Target, a GCN5-related N-acetyltransferase from Actinomycetes: MSQVIREAEESDLPGIVGFEIDIARISFGDEAITDPAVHEKRVRSSLGKAGEITLVAGQPGTEPLGWAWLSRRTNSLTGARYGNFRSLAVAEHPERAETGERLLDEVIARCRADGIDELVGKVHADNLAMRALYRKFDFEAVHLTMRKRLAP

Starting 92-residue minibinder: SELREKYAAEFKKLEKEVDKKLIKLLGSKDKDEARIEQLREARALIKEAIEFFEKGKPIEDLEKILDKLDFAPFSYYAMQAIDLIDEYKDKA

Backbone model:
């Protein structure tokens, strides 16, 4: 199935909400919000908004195979433009690595065109697929929270 | 304003949720110190947001809070705070 990177639309909301719930579960465990209405409200308010990049992978009218969401920011101290990478998810399927790469390529291209100097994102240690994708695109870990349990 | 009062209340609600979680974590025998510090950092920024909304501070102060949240350790509460600030800015 050919994969197109395109603007997210209202018809994509059920698939996008599924991605947001999946990210929340990996990232926050028992604290995750799983109510679809909460996620739908957040995402709907950002679709088509000038300060937001909201992209899906997949043919129009089909379930999205991937989802990327980035908010455009300006650092209040330096004036530097940066992007806050809100979400990156790809469905499990044979070409998911390529889907993720195409999504990131498009986000990066749009950010460069907007004069954005830096992208920042957060990813839970257990999200191995997205960590691998970020590393492939030369994202660097800036801060690491590390834990060593000492109990027997 | 009425909008600022609404968001002060939303942030106070979020502060209470963080406080409940911190109490639970601090009472655990197997304390997750890294998580406790992450939540304390998020709580500090939430308190800054409450002060912004209650005292009618300039919008530049809220932008500084948002910058700090964007670079803060990953936590549920920091993400919720970002969402609330974005909502406020969209409506203001």

The target site comprised strands bearing Arg73, Tyr82, Asn84 and Arg86, helices bearing Phe28 and Arg42, and loops bearing Glu31, Ser76 and Lys122. All structures and binding effects were model predictions, and experiments might differ. Each design was compared with the reference, the best design up to that point. All mutations were in the binder.

## Design 1

Glu63Asp+Ile82Pro replaced residues that grazed target Ser76 and target Arg73 and Arg86, respectively. Against the starting design, the pair was predicted to give a far poorer binder. No reliable placement emerged, possibly because proline, lacking an amide hydrogen, disrupted helix 4.

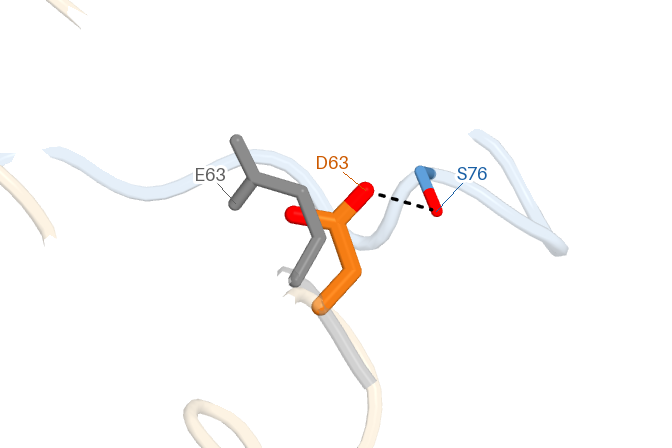
Glu63Asp near target Ser76, with the old side chain gray, the new one orange and target residues blue. Only one of the repeated predictions is pictured each time, with dashes for its possible hydrogen bonds; the discussion ignores those that don't recur across predictions.

## Design 2

Leu69Tyr+Asp90Lys altered a residue whose backbone hydrogen-bonded to target Lys122 and another that formed a salt bridge with target Lys49. The modelled complex showed severely impaired binding. Its arrangement was uncertain; repulsion from Lys49 or the added bulk of tyrosine could have contributed.

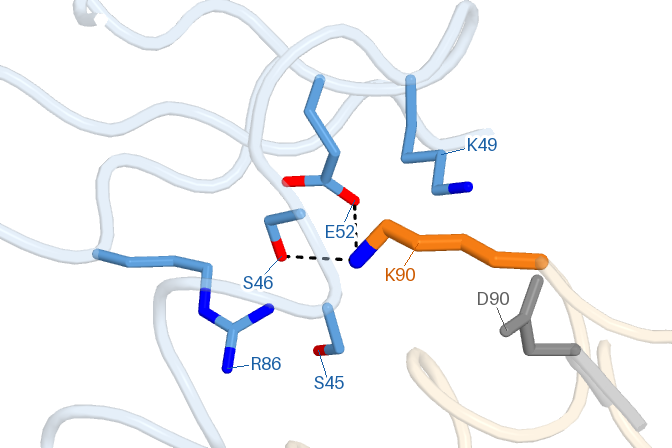
Asp90Lys with target Lys49, Glu52 and Arg86.

## Design 3

Pro73Ala+Phe74Asn changed the loop before helix 4, where proline skimmed target Lys122 and phenylalanine lay against target Ser27, Phe28, Lys122, Val123 and His124. The complex was predicted to bind less tightly than the reference. The binder could not be positioned reliably. Small, polar asparagine probably replaced the ring poorly, and losing proline may have loosened the loop.

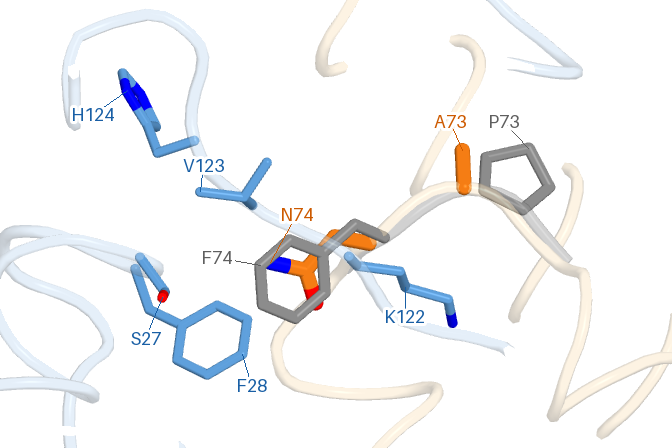
Pro73Ala+Phe74Asn with target Ser27, Phe28 and Lys122 to His124.

## Design 4

In Asp67Asn+Met79Glu, the original aspartate contacted target Asn75 and hydrogen-bonded to Ser76 and Tyr82, while the methionine rested on target Phe28. The variant was predicted to be affinity-enhancing and became the reference.

Asn67 kept those contacts and added a hydrogen bond to the backbone of target Thr74, plausibly because an amide can donate as well as accept. Glu79 paired with target Arg86. Elsewhere, binder Lys21 gained a salt bridge to target Asp30, while binder Asp86 came near the like-charged target Glu52. Either mutation could have supplied the benefit.

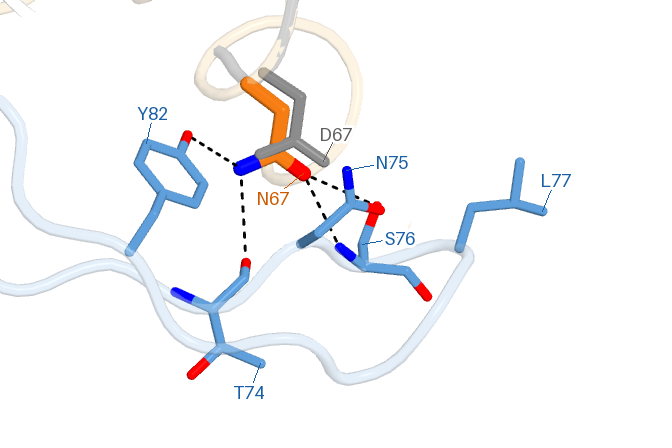
Asp67Asn with target Thr74, Asn75, Ser76 and Tyr82.

## Design 5

Arg35Leu+Glu63His+Asp70Glu involved a salt bridge to target Glu31, a marginal contact with target Ser76, and an aspartate bonded to target Arg73, Tyr82, Asn84 and Lys122. Together they were expected to weaken the complex greatly.

Leu35 had no stable contact, although binder Lys21 switched from target Asp30 to Glu31, and His63 remained peripheral. Glu70 kept its side-chain bonds but lost packing against target Tyr82 and the backbone bond to Lys122. Binder Lys89 approached target Arg73. The lost arginine bridge and a poorer fit of the longer acid were both plausible causes.

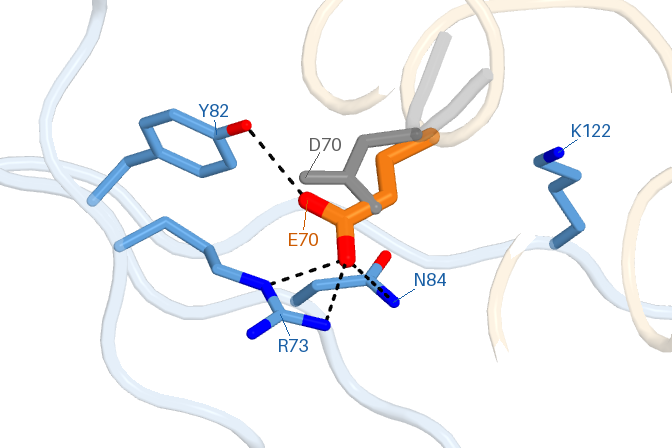
Asp70Glu with target Arg73, Tyr82, Asn84 and Lys122.

## Design 6

Glu60Lys+Tyr76Leu replaced a glutamate at the fringe of target Ser76 and a tyrosine lying on target Phe28 and Ile33. The pair was predicted to give a better binder and was carried forward.

Lys60 settled against target Ser76, and Leu76 contacted target Glu31 as well as Phe28 and Ile33. A compact nonpolar side chain apparently sufficed on this patch, although its effect was not separated from that of lysine.

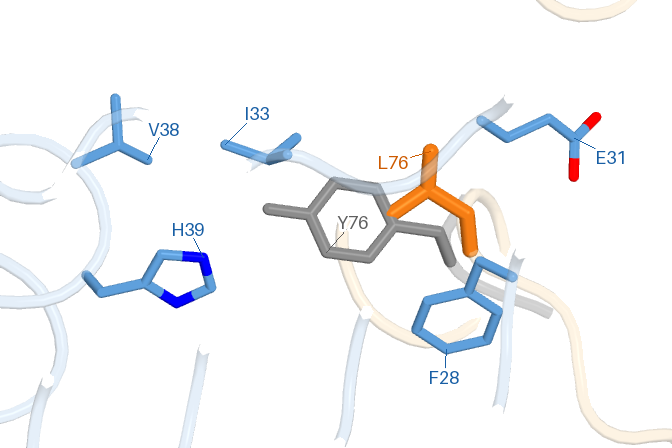
Tyr76Leu with target Phe28, Glu31 and Ile33.

## Design 7

Glu79Asp+Glu87Leu shortened an acid that now bridged target Arg86 and Lys122, and removed another that brushed target Lys41. Modelled binding was sharply impaired. No dependable complex was obtained. Aspartate may have been too short to reach both partners, and leucine removed a negative charge near a basic surface.

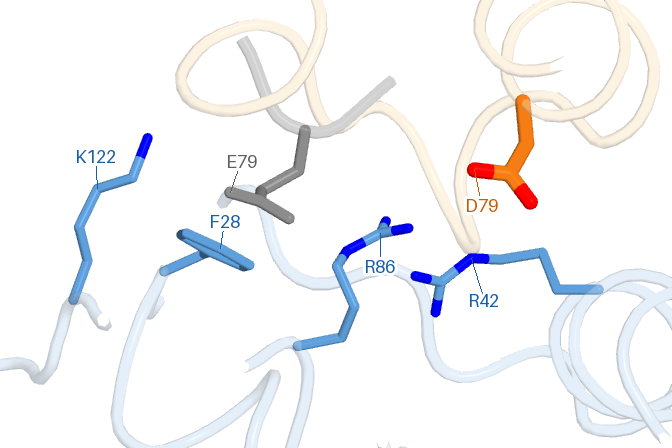
Glu79Asp laid onto the reference pose, with target Phe28, Arg42, Arg86 and Lys122.

## Design 8

Phe74Ser+Asp86Tyr removed the ring lying against target Ser27, Phe28, Lys122 and Val123, and an acid paired with target Arg73 and Arg86 near Glu52. The complex was predicted to bind far less tightly than the reference. Its geometry was unresolved, consistent with losing both nonpolar packing and salt bridges.

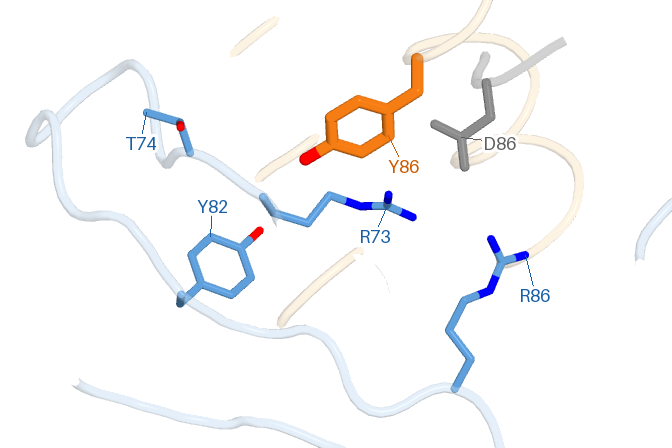
Asp86Tyr with target Arg73, Tyr82 and Arg86.

## Design 9

In Phe71Val+Glu87Tyr, the original phenylalanine lay against target Tyr82 and Val120, and the glutamate only skirted target Lys41. The variant was predicted to be strongly affinity-lowering. It had no well-defined position on the target. Short, β-branched valine may have offered little reach and suited the helix poorly, though Glu87 was also lost, as in design 7.

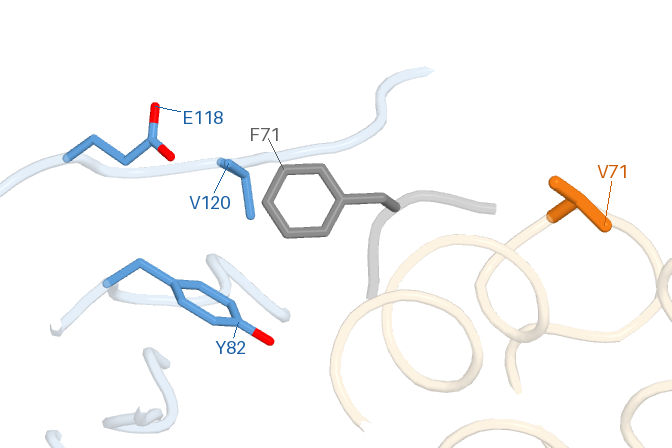
Phe71Val laid onto the reference pose, with target Tyr82, Glu118 and Val120.

## Design 10

Leu66Pro+Leu76Thr replaced one leucine touching target Arg73 and another touching target Phe28, Glu31 and Ile33. The pair was expected to weaken the complex substantially. The binder's placement was unreliable. Proline may have distorted helix 3, and threonine offered less nonpolar surface.

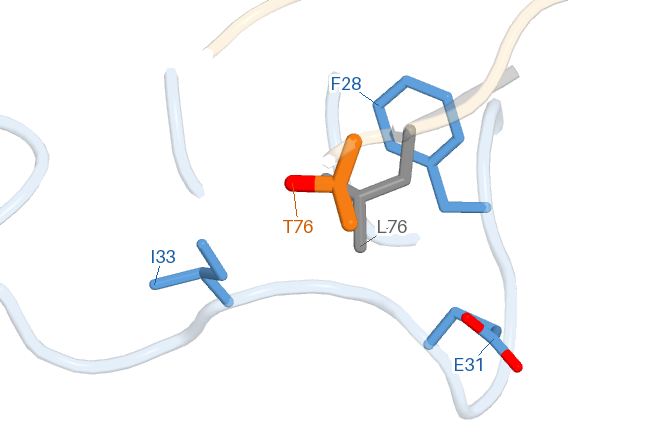
Leu76Thr with target Phe28, Glu31 and Ile33.

## Design 11

Asp70Ser+Tyr77His changed the aspartate bonded to target Arg73, Tyr82, Asn84 and Lys122, and a tyrosine that had hydrogen-bonded to target Glu31. The result was predicted to be a much poorer binder.

Ser70 preserved the hydrogen bonds but lost the salt bridge to target Arg73, and His77 made no lasting contact. Neutral hydrogen bonding may not have compensated for the charge, but the loss at position 77 could also have mattered.

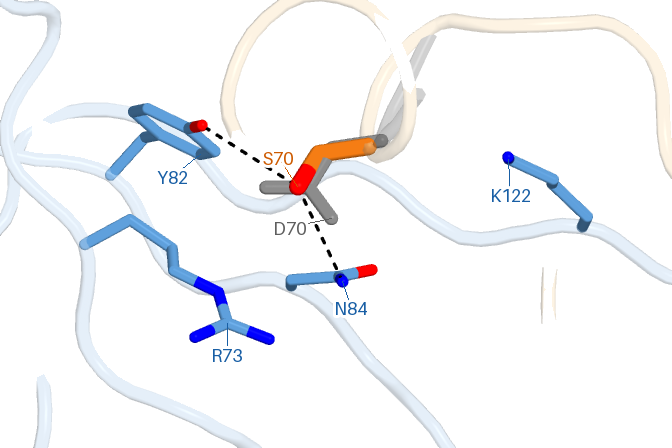
Asp70Ser with target Arg73, Tyr82, Asn84 and Lys122.

## Design 12

Ala34Glu+Leu69Arg altered a residue in slight contact with target Thr145 and one whose backbone bonded to target Lys122. The computed complex showed greatly impaired binding.

Arg69 kept the backbone bond. Glu34 paired with target Arg147, but binder Asp32 lost that same partner, so one bridge merely replaced another. Binder Glu79 also lost its bridge to target Lys122, and binder Lys21 its packing on target Glu31. Replacing leucine may have disturbed the binder's own packing, though the contacts did not establish this.

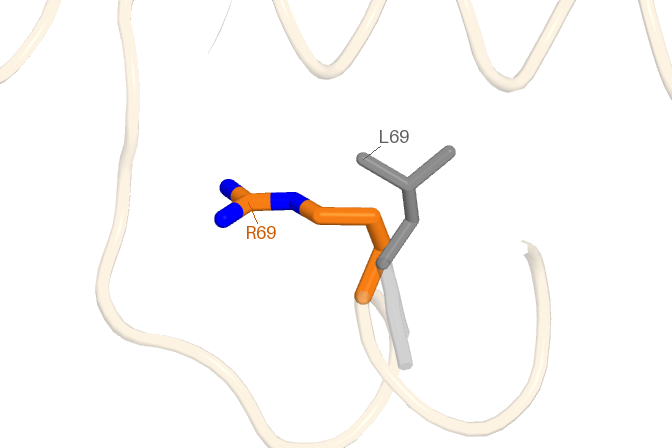
Leu69Arg, with no target residue close enough to be drawn.

## Design 13

Leu66Ala+Asp90Asn changed residues that touched target Arg73 and formed a salt bridge with target Lys49, respectively. The complex was predicted to bind about as tightly as the reference, which was retained.

Ala66 still touched target Arg73. Asn90 lay against target Lys49 and hydrogen-bonded to Glu52 and the Ser45 backbone, while binder Asp86 gained a bond to target Ser71. These gains may have offset the lost Lys49 bridge, the separation of binder Glu79 from target Arg86, and the approach of binder Lys89 to target Arg73.

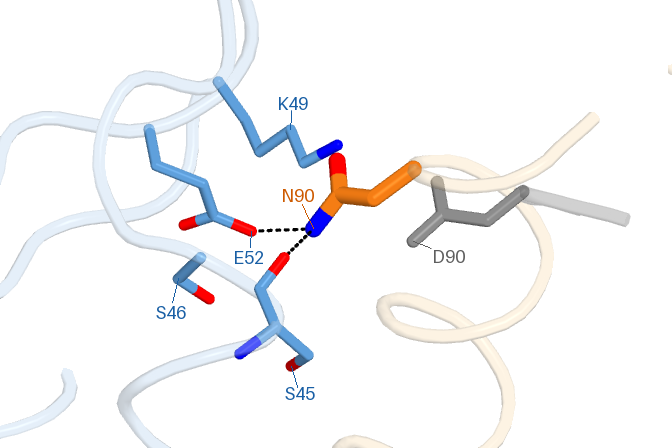
Asp90Asn with target Ser45, Lys49 and Glu52.

## Design 14

Asp32Asn+Phe74Val+Asp90Glu altered the acids paired with target Arg147 and Lys49, along with the ring contacting target Ser27, Phe28, Lys122 and Val123. The variant was predicted to be markedly affinity-lowering.

Glu90 kept its salt bridge, but Asn32 only grazed target Arg147, and Val74 reached just Phe28 and Lys122. The lost charge pair and reduced packing were the likelier causes.

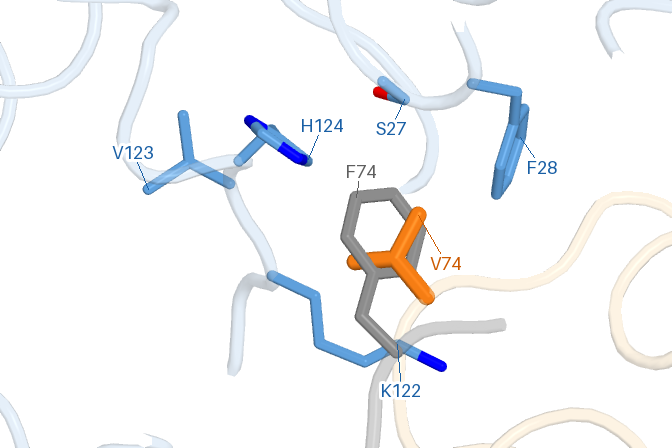
Phe74Val with target Ser27, Phe28 and Lys122 to His124.

## Design 15

Asp70Tyr+Ile82Tyr replaced the aspartate bonded to target Arg73, Tyr82, Asn84 and Lys122, and an isoleucine at the edge of target Arg73, Asn84 and Arg86. The pair was expected to weaken the complex severely. No credible binding arrangement emerged. The two large rings may have crowded the target strands, and the charge at position 70 was gone.

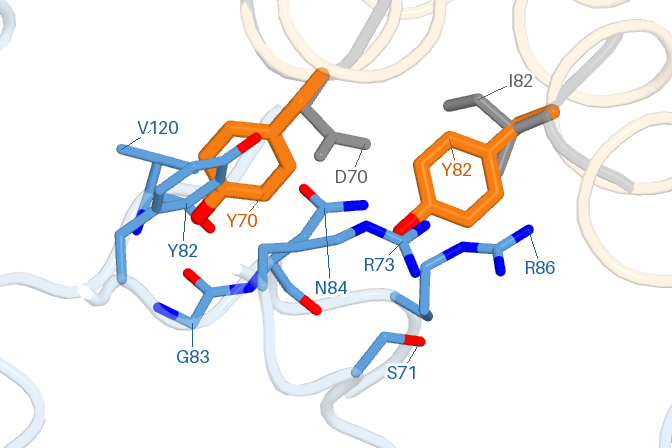
Asp70Tyr+Ile82Tyr laid onto the reference pose, with target Arg73, Tyr82, Asn84 and Arg86.

## Design 16

In Asp61Glu+Phe71Arg+Ser75Thr, the original aspartate had no persistent target contact, the phenylalanine rested on target Tyr82 and Val120, and the serine brushed target Phe28. The combination was predicted to give a better binder and became the reference.

Arg71 exchanged the ring's packing for a salt bridge to target Glu118, while Glu61 and Thr75 engaged the target no more than their predecessors. Binder Asn67 lost contact with target Asn75, and binder Asp70 lost its backbone bond to target Lys122. The long, basic side chain was the likeliest source of the gain, although it was not tested alone.

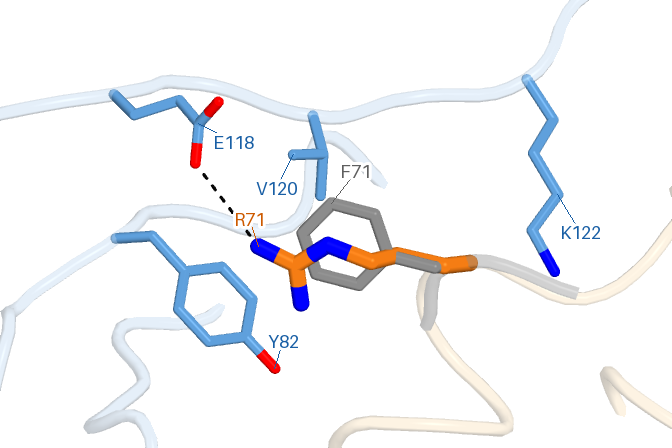
Phe71Arg with target Tyr82, Glu118 and Val120.

## Design 17

Ala72Leu+Glu79Lys+Asp86Ala changed a residue whose backbone bonded to target Lys122, an acid paired with target Arg86 and Lys122, and an acid paired with target Arg73 and Arg86. Predicted binding was impaired.

Leu72 kept the backbone bond. Lys79 lay on target Phe28 but near the positive Arg42, and Ala86 scarcely reached target Arg86. The lost salt bridges probably outweighed relief from repulsion by target Glu52 and a new contact between binder Gln80 and target Ile33.

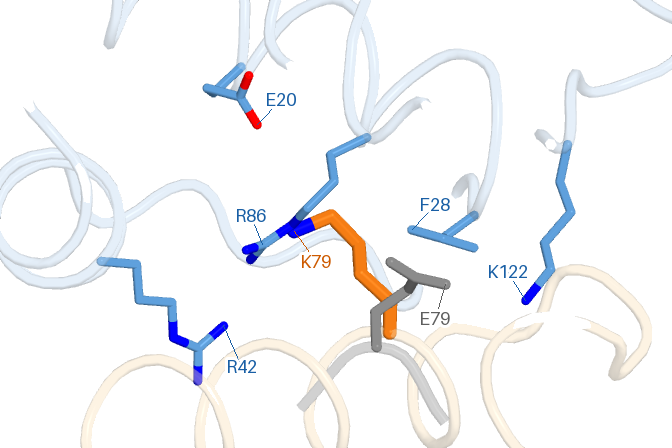
Glu79Lys with target Phe28, Arg42, Arg86 and Lys122.

## Final design and target preferences

Design 16 was the best overall, with a confidently modelled interface and far better predicted binding than the start. It carried Glu60Lys+Asp61Glu+Asp67Asn+Phe71Arg+Ser75Thr+Tyr76Leu+Met79Glu.

Final sequence: SELREKYAAEFKKLEKEVDKKLIKLLGSKDKDEARIEQLREARALIKEAIEFFEKGKPIKELEKILNKLDRAPFTLYAEQAIDLIDEYKDKA

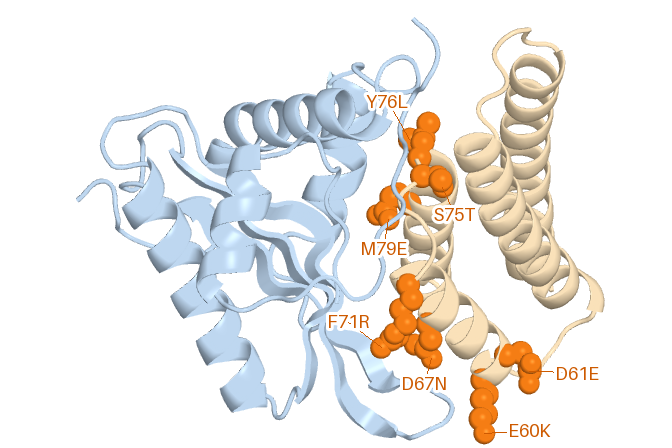
The final complex, with the target pale blue, the binder pale orange and side chains differing from the start as orange spheres.

Because mutations came in groups, preferences at single positions remained inferences. The predictions favored acidic binder residues across the target's basic patch: Asp70 facing Arg73, Tyr82 and Asn84; Glu79 facing Arg86 and Lys122; Asp83 facing Arg42 and Arg86; and Asp86 facing Arg73 and Arg86. At the edges, binder Asp30 and Asp32 paired with target Arg149 and Arg147, while binder Lys21 and Arg35 engaged target Glu31.

They also favored a large ring at binder position 74 and leucine at 76 around target Phe28, an amide at 67 beside the target Thr74 and Ser76 backbone, and arginine at 71 reaching target Glu118. The binder backbone at 69 and 72 bonded to target Lys122. Alanine at 66 and asparagine at 90 were tolerated together.

The predictions argued against helical prolines, smaller residues at 74, changes in length or charge at 70, a shorter acid or a base at 79, and tyrosine or arginine at 69. Designs that removed Glu87 or replaced Ile82 also fared poorly, although accompanying mutations could have been responsible.